# Mutating a minibinder against a preprotein translocase subunit

The target is a preprotein translocase subunit from Planctomycetia, or possibly one domain of it: MCWHKANPDRWNQEQAIASQLLDNFEAEITSSETAIIRGSFDVCSENGHLYESVKLRIEYPAAFPLRNQPPSVYLESHRDRWKNSGDSHIEGDWRLCLFVPGESGIEFADASSLNDLFAVIQTFLFKQHIFQKRLAKSFLTGEGAKWLGEDRSHGEEGIREAIRAKGGVGRNESCPCGSGKKYKHCHLRKFQR

The starting binder is a 63-residue minibinder with two helices: NLRRLRELIRDYEFAENYFRSIYRRISSSSSSSSSKRRKYRRLFRSELRISRRKLRRILRELR

Backbone model:
Amino acid sequence: MCWHKANPDRWNQEQAIASQLLDNFEAEITSSETAIIRGSFDVCSENGHLYESVKLRIEYPAAFPLRNQPPSVYLESHRDRWKNSGDSHIEGDWRLCLFVPGESGIEFADASSLNDLFAVIQTFLFKQHIFQKRLAKSFLTGEGAKWLGEDRSHGEEGIREAIRAKGGVGRNESCPCGSGKKYKHCHLRKFQR
Amino acid sequence: NLRRLRELIRDYEFAENYFRSIYRRISSSSSSSSSKRRKYRRLFRSELRISRRKLRRILRELR
């Protein structure tokens, strides 16, 4: 039995909290019995001023609320403006990489845990806003784009740093940029004299 | 390794400072709505809870 049918009060509580955290809140149960929440979420500066608003889709796993399977959060806007590579912490299907693999730090014991998820989302989106601006500028300055709180740059300089740290990259190894291409077909060509 | 641990500490410090700064600005603003203040108070409380969990993980890894 689906978790939202077995515990409809929990599904109602999730919706109630999400509606307070998202603008243009929508919720649905798909024909495949997947619970989904959508809405708009503000990316704010440190002073609480709006940088931009993004659209999110929150997809609940079938095994919810097991502590190692949090809801997945997808970006539904900004797909023509933001780059979605491993260095940006956004997957190819636009899922946000909010947690260290295998551990969310959020137990989802009750619906108030959704506030914890959104706190993580908000800091992630602030960092993403900054990273994407740096990535756009790295082209012109020659400086790599850097994710806030990481030691390495992203973009071309970050790839050079990753190669140096590994002691080199073979021509047939996966490119460190996360493109899925072999190095010889990706950044090796870009770094040739 | 130590790079991963350093990154976790930076994430903890950044997130706490970020939410503290937003909450201070929203709480001191006469133009902020009560629902906006409640939203960011809730998120700040959540960040403090999450930060405590991250700190406990860091301390276990340090021994």

The site combines helices and loops of the target. The binder's first helix lies against a helical face carrying Ala119, Gln122, Thr123, Phe126 and Lys127, and reaches the loop around Glu46. Its second helix runs from the target's Gln20 and Leu21, past Asn115 and Asp116, to the loop containing Glu103 and Gly105.

All the structures and binding outcomes here are computer predictions, not measurements. Each design is made from, and compared with, the best one so far, called the parent.

1. Asp11Ser is predicted to weaken binding. Asp11, on the binder's first helix, forms a salt bridge with the target's Lys127, and with serine there the model cannot place the binder reliably. Serine is short and uncharged, so the likely cost is the loss of that charge pair.

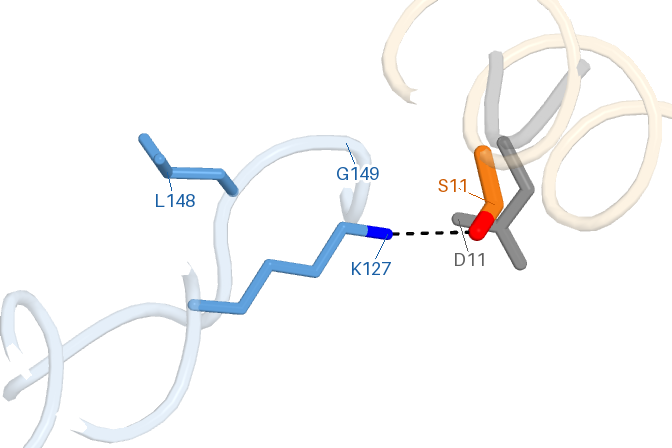
Asp11Ser near the target's Lys127, Leu148 and Gly149, with the old side chain in gray, the new one in orange and target residues in blue. The close-ups each come from a single predicted structure, whose polar contacts are dashed; the description keeps to bonds found in a majority of the models.

2. Ile22Val leaves predicted binding essentially unchanged, and the parent stays. Both side chains pack against the target's Glu46 from the first helix. Valine is isoleucine shortened by one carbon, and this contact apparently does not need the extra reach.

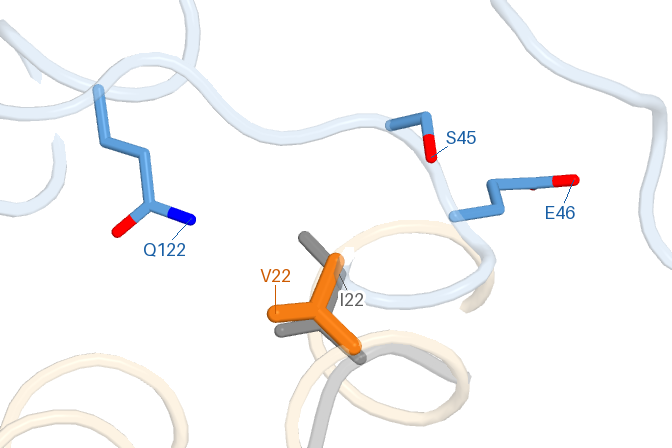
Ile22Val beside the target's Ser45, Glu46 and Gln122, with the old binder superimposed on the new pose.

3. With Arg49Asn, the binder is about as likely to bind as the parent, by the model, and the mutation is not kept. Arg49, on the second helix, pairs with the target's Asp116, whereas asparagine finds no stable partner. The salt bridge from binder Arg57 to target Glu103 also disappears. Losing both at no clear cost suggests that these pairs contribute little, perhaps because water competes for their charges.

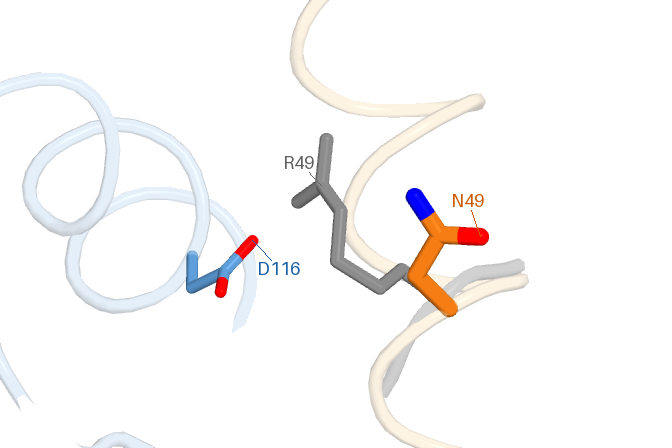
Arg49Asn and the target's Asp116.

4. Phe19Trp is predicted to weaken binding. Phe19 sits on the first helix and rests against the target's Ala119 and Gln122. With tryptophan, no dependable arrangement of the complex emerges. The larger double ring may need more room than this part of the target's helix allows.

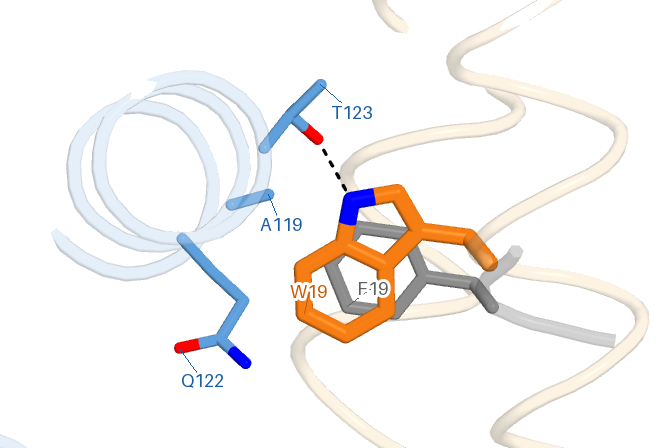
Phe19Trp near the target's Ala119, Gln122 and Thr123.

5. Lys39Leu makes the binder less likely to bind, by the model. From the second helix, Lys39 packs against the target's Leu21 and hydrogen-bonds to its backbone; the mutant's placement is uncertain. Leucine offers a hydrophobic surface but lacks lysine's length and terminal amino group, either of which could matter here.

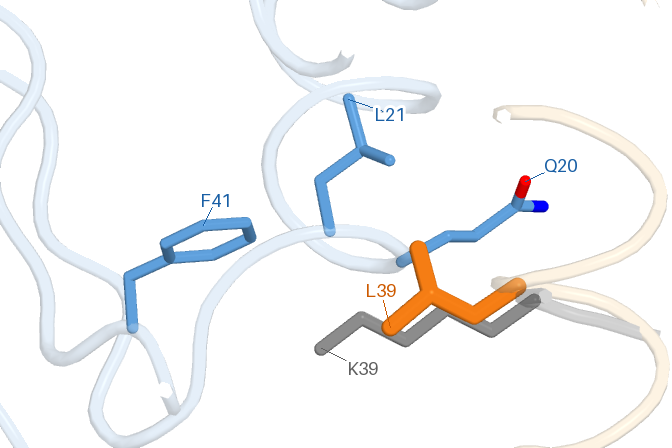
Lys39Leu near the target's Gln20, Leu21 and Phe41.

6. Predicted binding weakens with Glu47Tyr. The binder's Glu47, on the second helix, only grazes the target's Ala119, yet tyrosine leaves the model unsure where the binder sits. There is little contact to lose, so crowding by the incoming ring is a plausible cause.

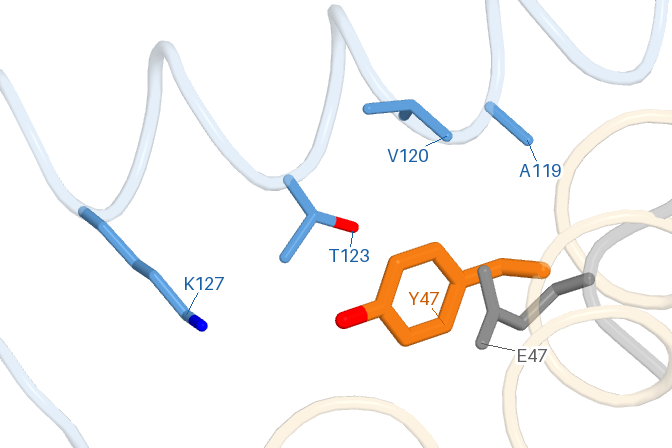
Glu47Tyr near the target's Ala119, Val120, Thr123 and Lys127.

7. Tyr18Phe is also predicted to weaken binding. From the first helix, Tyr18 packs against the target's Glu46, Gln122 and Phe126 and hydrogen-bonds to the backbone of Cys44. Phenylalanine keeps the ring, but the complex is no longer modelled with confidence. Since only the hydroxyl is removed, its hydrogen bonding probably helps anchor this helix.

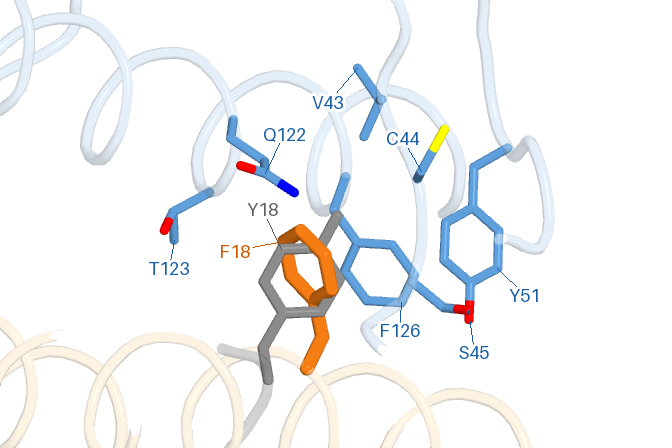
Tyr18Phe among the target's Cys44, Ser45, Gln122, Thr123 and Phe126.

8. Ile50Leu is predicted to strengthen binding, and this design becomes the parent. Either residue packs against the target's Asp116 from the second helix, while the binder's Ile22 gains a contact with the target's Gly48. Leucine branches farther from the backbone and generally suits a helix better, so it may let the binder settle differently. The local contact alone does not explain the gain.

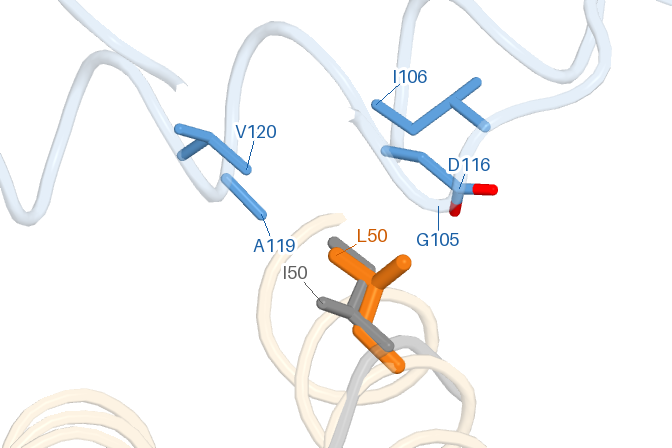
Ile50Leu near the target's Gly105, Ile106, Asp116, Ala119 and Val120.

9. Leu43Tyr is predicted to weaken binding severely. Leu43, on the second helix, lies against the target's Phe118 and Ala119, a nonpolar patch well matched to an aliphatic side chain. The tyrosine version has no trustworthy pose. A longer, rigid ring with a polar tip is probably hard to accommodate there.

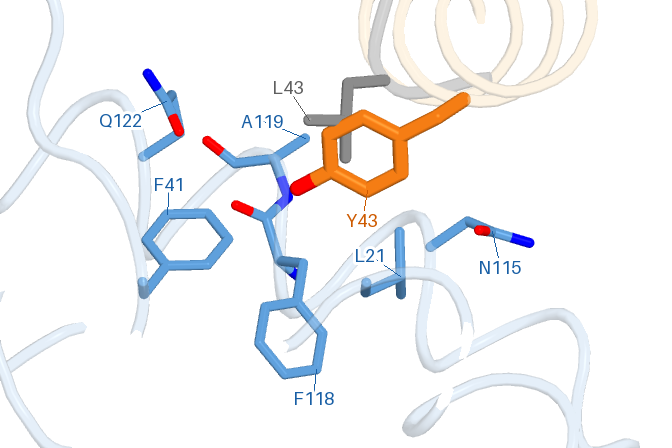
Leu43Tyr near the target's Leu21, Phe41, Phe118 and Ala119, with the variant superimposed on the earlier design's pose.

10. Glu47Gln makes the binder more likely to bind, by the model, and is carried forward alongside Leu50. Glutamine brushes the target's Ala119 just as lightly as glutamate did, and the binder's Leu50 loses its contact with the target's Asp116, so the contacts offer no explanation. The mutation removes a negative charge while preserving size, which may help on a target face that includes the acidic Asp116.

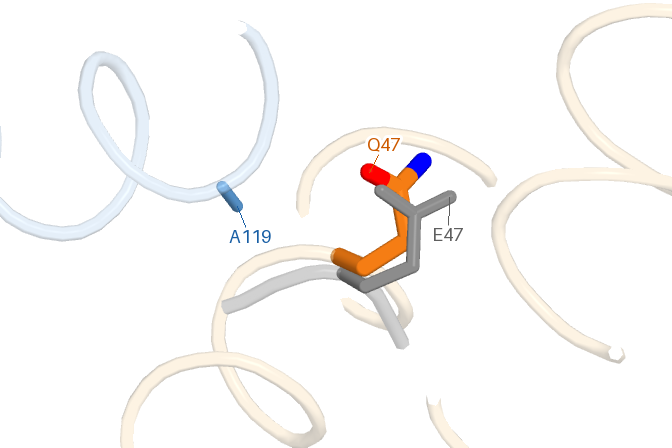
Glu47Gln and the target's Ala119.

11. Lys39Ser brings a large predicted weakening of binding. In this parent, Lys39 still packs against the target's Leu21, and shortening it to serine leaves the docking unresolved. With both a small polar residue and a hydrophobic one faring worse, the position seems to need lysine's reach, its charged tip, or both.

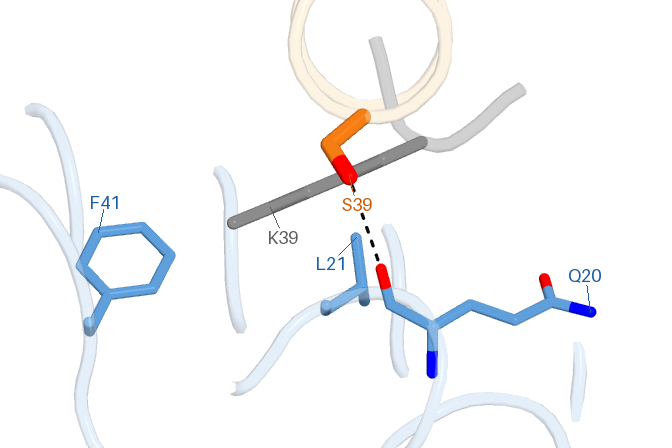
Lys39Ser near the target's Gln20, Leu21 and Phe41.

12. With Phe14Leu, the binder is less likely to bind, by the model. Phe14, on the first helix, packs against the target's Phe126, Lys127 and Leu148. Leucine keeps Phe126 and Leu148 but loses Lys127, and although the binder's Leu50 regains the target's Asp116, that does not compensate. The broad aromatic ring probably covers this patch more fully.

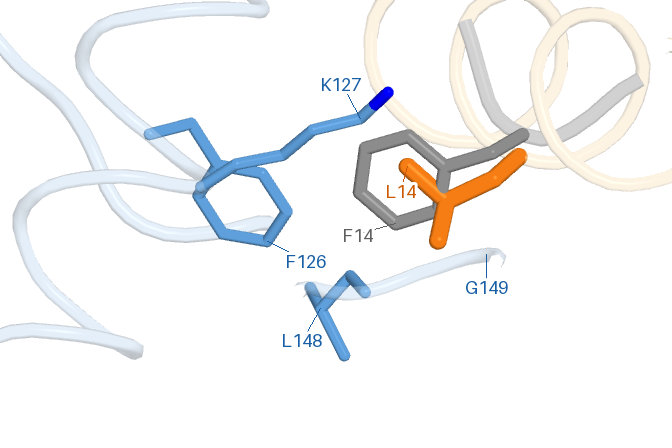
Phe14Leu against the target's Phe126, Lys127, Leu148 and Gly149.

13. Gln47Tyr is predicted to weaken binding sharply. The light touch of glutamine on the target's Ala119 gives way to a complex the model cannot define with any certainty. Tyrosine has now fared worse than both glutamate and glutamine here. Removing the charge is therefore not enough, and the position appears to need a slimmer side chain.

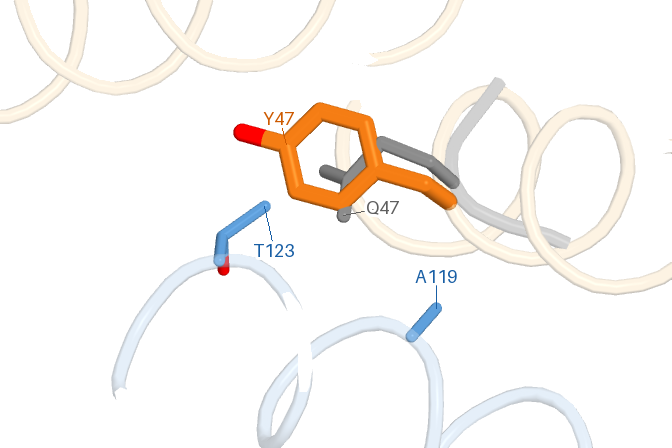
Gln47Tyr near the target's Ala119 and Thr123.

14. Ser21Tyr leaves the binder much less likely to bind, by the model. The binder's Ser21, on the first helix, hydrogen-bonds to the backbone of the target's Glu46, and the mutant has no convincing position on the target. Tyrosine also carries a hydroxyl, but much farther out, so it would probably overshoot that backbone and crowd the loop.

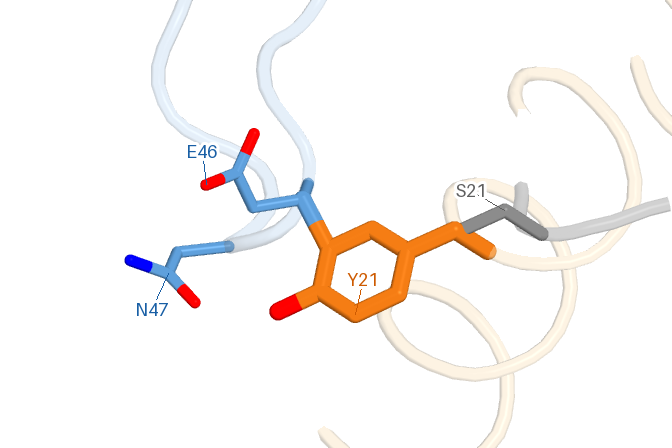
Ser21Tyr beside the target's Glu46 and Asn47.

15. Phe19Tyr is predicted to weaken binding greatly. Tyrosine retains the packing against the target's Ala119 and Gln122 and adds a hydrogen bond to the Ala119 backbone, while the binder's Leu50 again touches the target's Asp116. These added contacts do not account for the drop. As with tryptophan, enlarging residue 19 may hold the binder in a less favorable position.

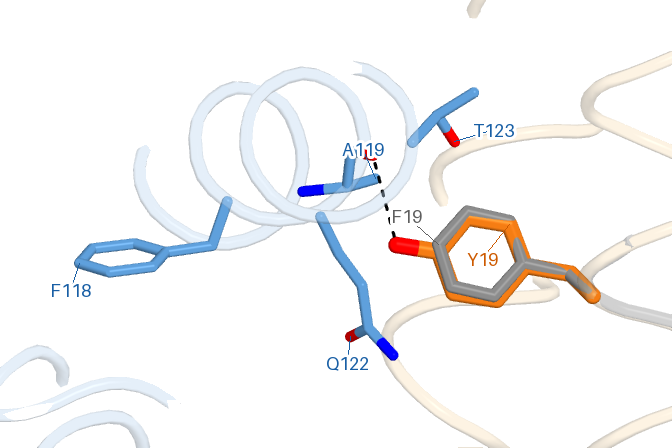
Phe19Tyr against the target's Phe118, Ala119, Gln122 and Thr123.

16. Predicted binding weakens steeply with Ser46Thr. The binder's Ser46, on the second helix, nestles against the target's Asn115 and Asp116 and hydrogen-bonds to the latter. Threonine keeps the hydroxyl, yet the model loses confidence in the pose. Its extra methyl may not fit so close an approach, or may turn the hydroxyl away from its partner.

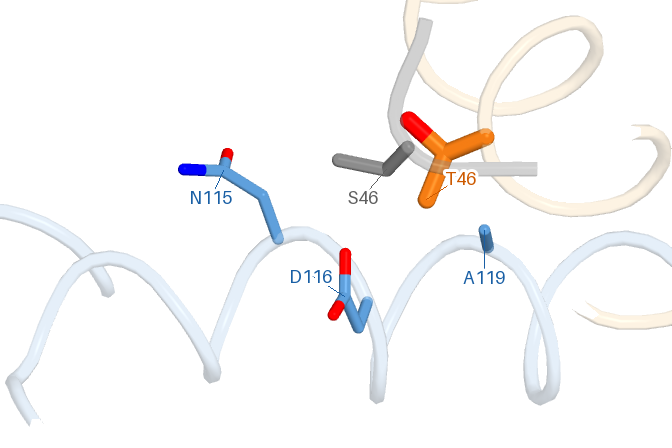
Ser46Thr near the target's Asn115, Asp116 and Ala119.

17. Phe19Ser is predicted to strengthen binding substantially and is kept. The ring's packing against the target's Ala119 and Gln122 is reduced to a glancing contact with Gln122, and the binder's Leu43 now reaches the target's Leu21. Meanwhile, binder Tyr18 loses a hydrogen bond that it makes to target Gln122 in the parent, and binder Ile22 leaves target Glu46 and Gly48. Together with the tryptophan and tyrosine results, this suggests that a ring at position 19 gets in the way, and that removing it lets the helices seat better.

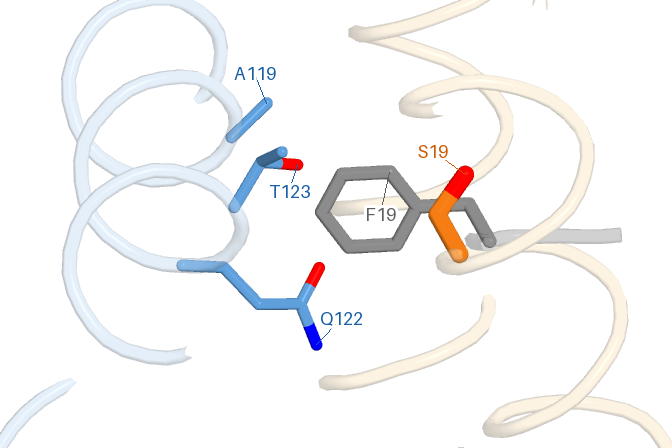
Phe19Ser near the target's Ala119, Gln122 and Thr123.

The best design is Phe19Ser + Glu47Gln + Ile50Leu. By the model, it is far more likely to bind than the starting binder, and its interface is predicted with confidence. Its sequence is: NLRRLRELIRDYEFAENYSRSIYRRISSSSSSSSSKRRKYRRLFRSQLRLSRRKLRRILRELR

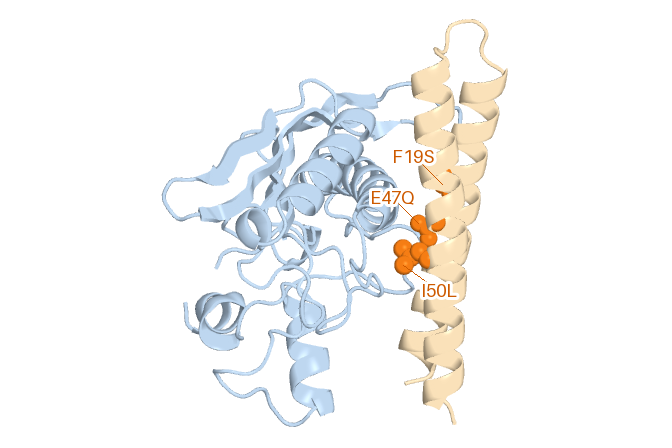
The final complex, with the target in pale blue, the binder in pale orange and the side chains that differ from the start as orange spheres.

For this target, the predictions favor a first helix anchored by an acid at position 11 for the target's Lys127, an aromatic ring at 14 against Phe126 and Lys127, and tyrosine at 18 to hydrogen-bond to the Cys44 backbone. A serine at 21 suits the backbone of the target's Glu46 loop. On the second helix, they favor lysine at 39 reaching the target's Leu21, leucine at 43 against Leu21, Phe118 and Gln122, and serine at 46 tucked against Asn115 and Asp116.

Around the target's Ala119, the predictions favor leaving room: a small serine at binder position 19 and a neutral glutamine at 47. Leucine is preferred to isoleucine at 50, though it makes no steady target contact in the final design. Position 22 tolerates valine and position 49 asparagine, at least in the starting binder. The changes to avoid are aromatic rings at 19, tyrosine at 21, 43 or 47, even one extra methyl at 46, and trimming the anchors at 11, 14, 18 and 39. An added contact is not in itself a predicted gain, and the large improvement here comes from making a side chain smaller.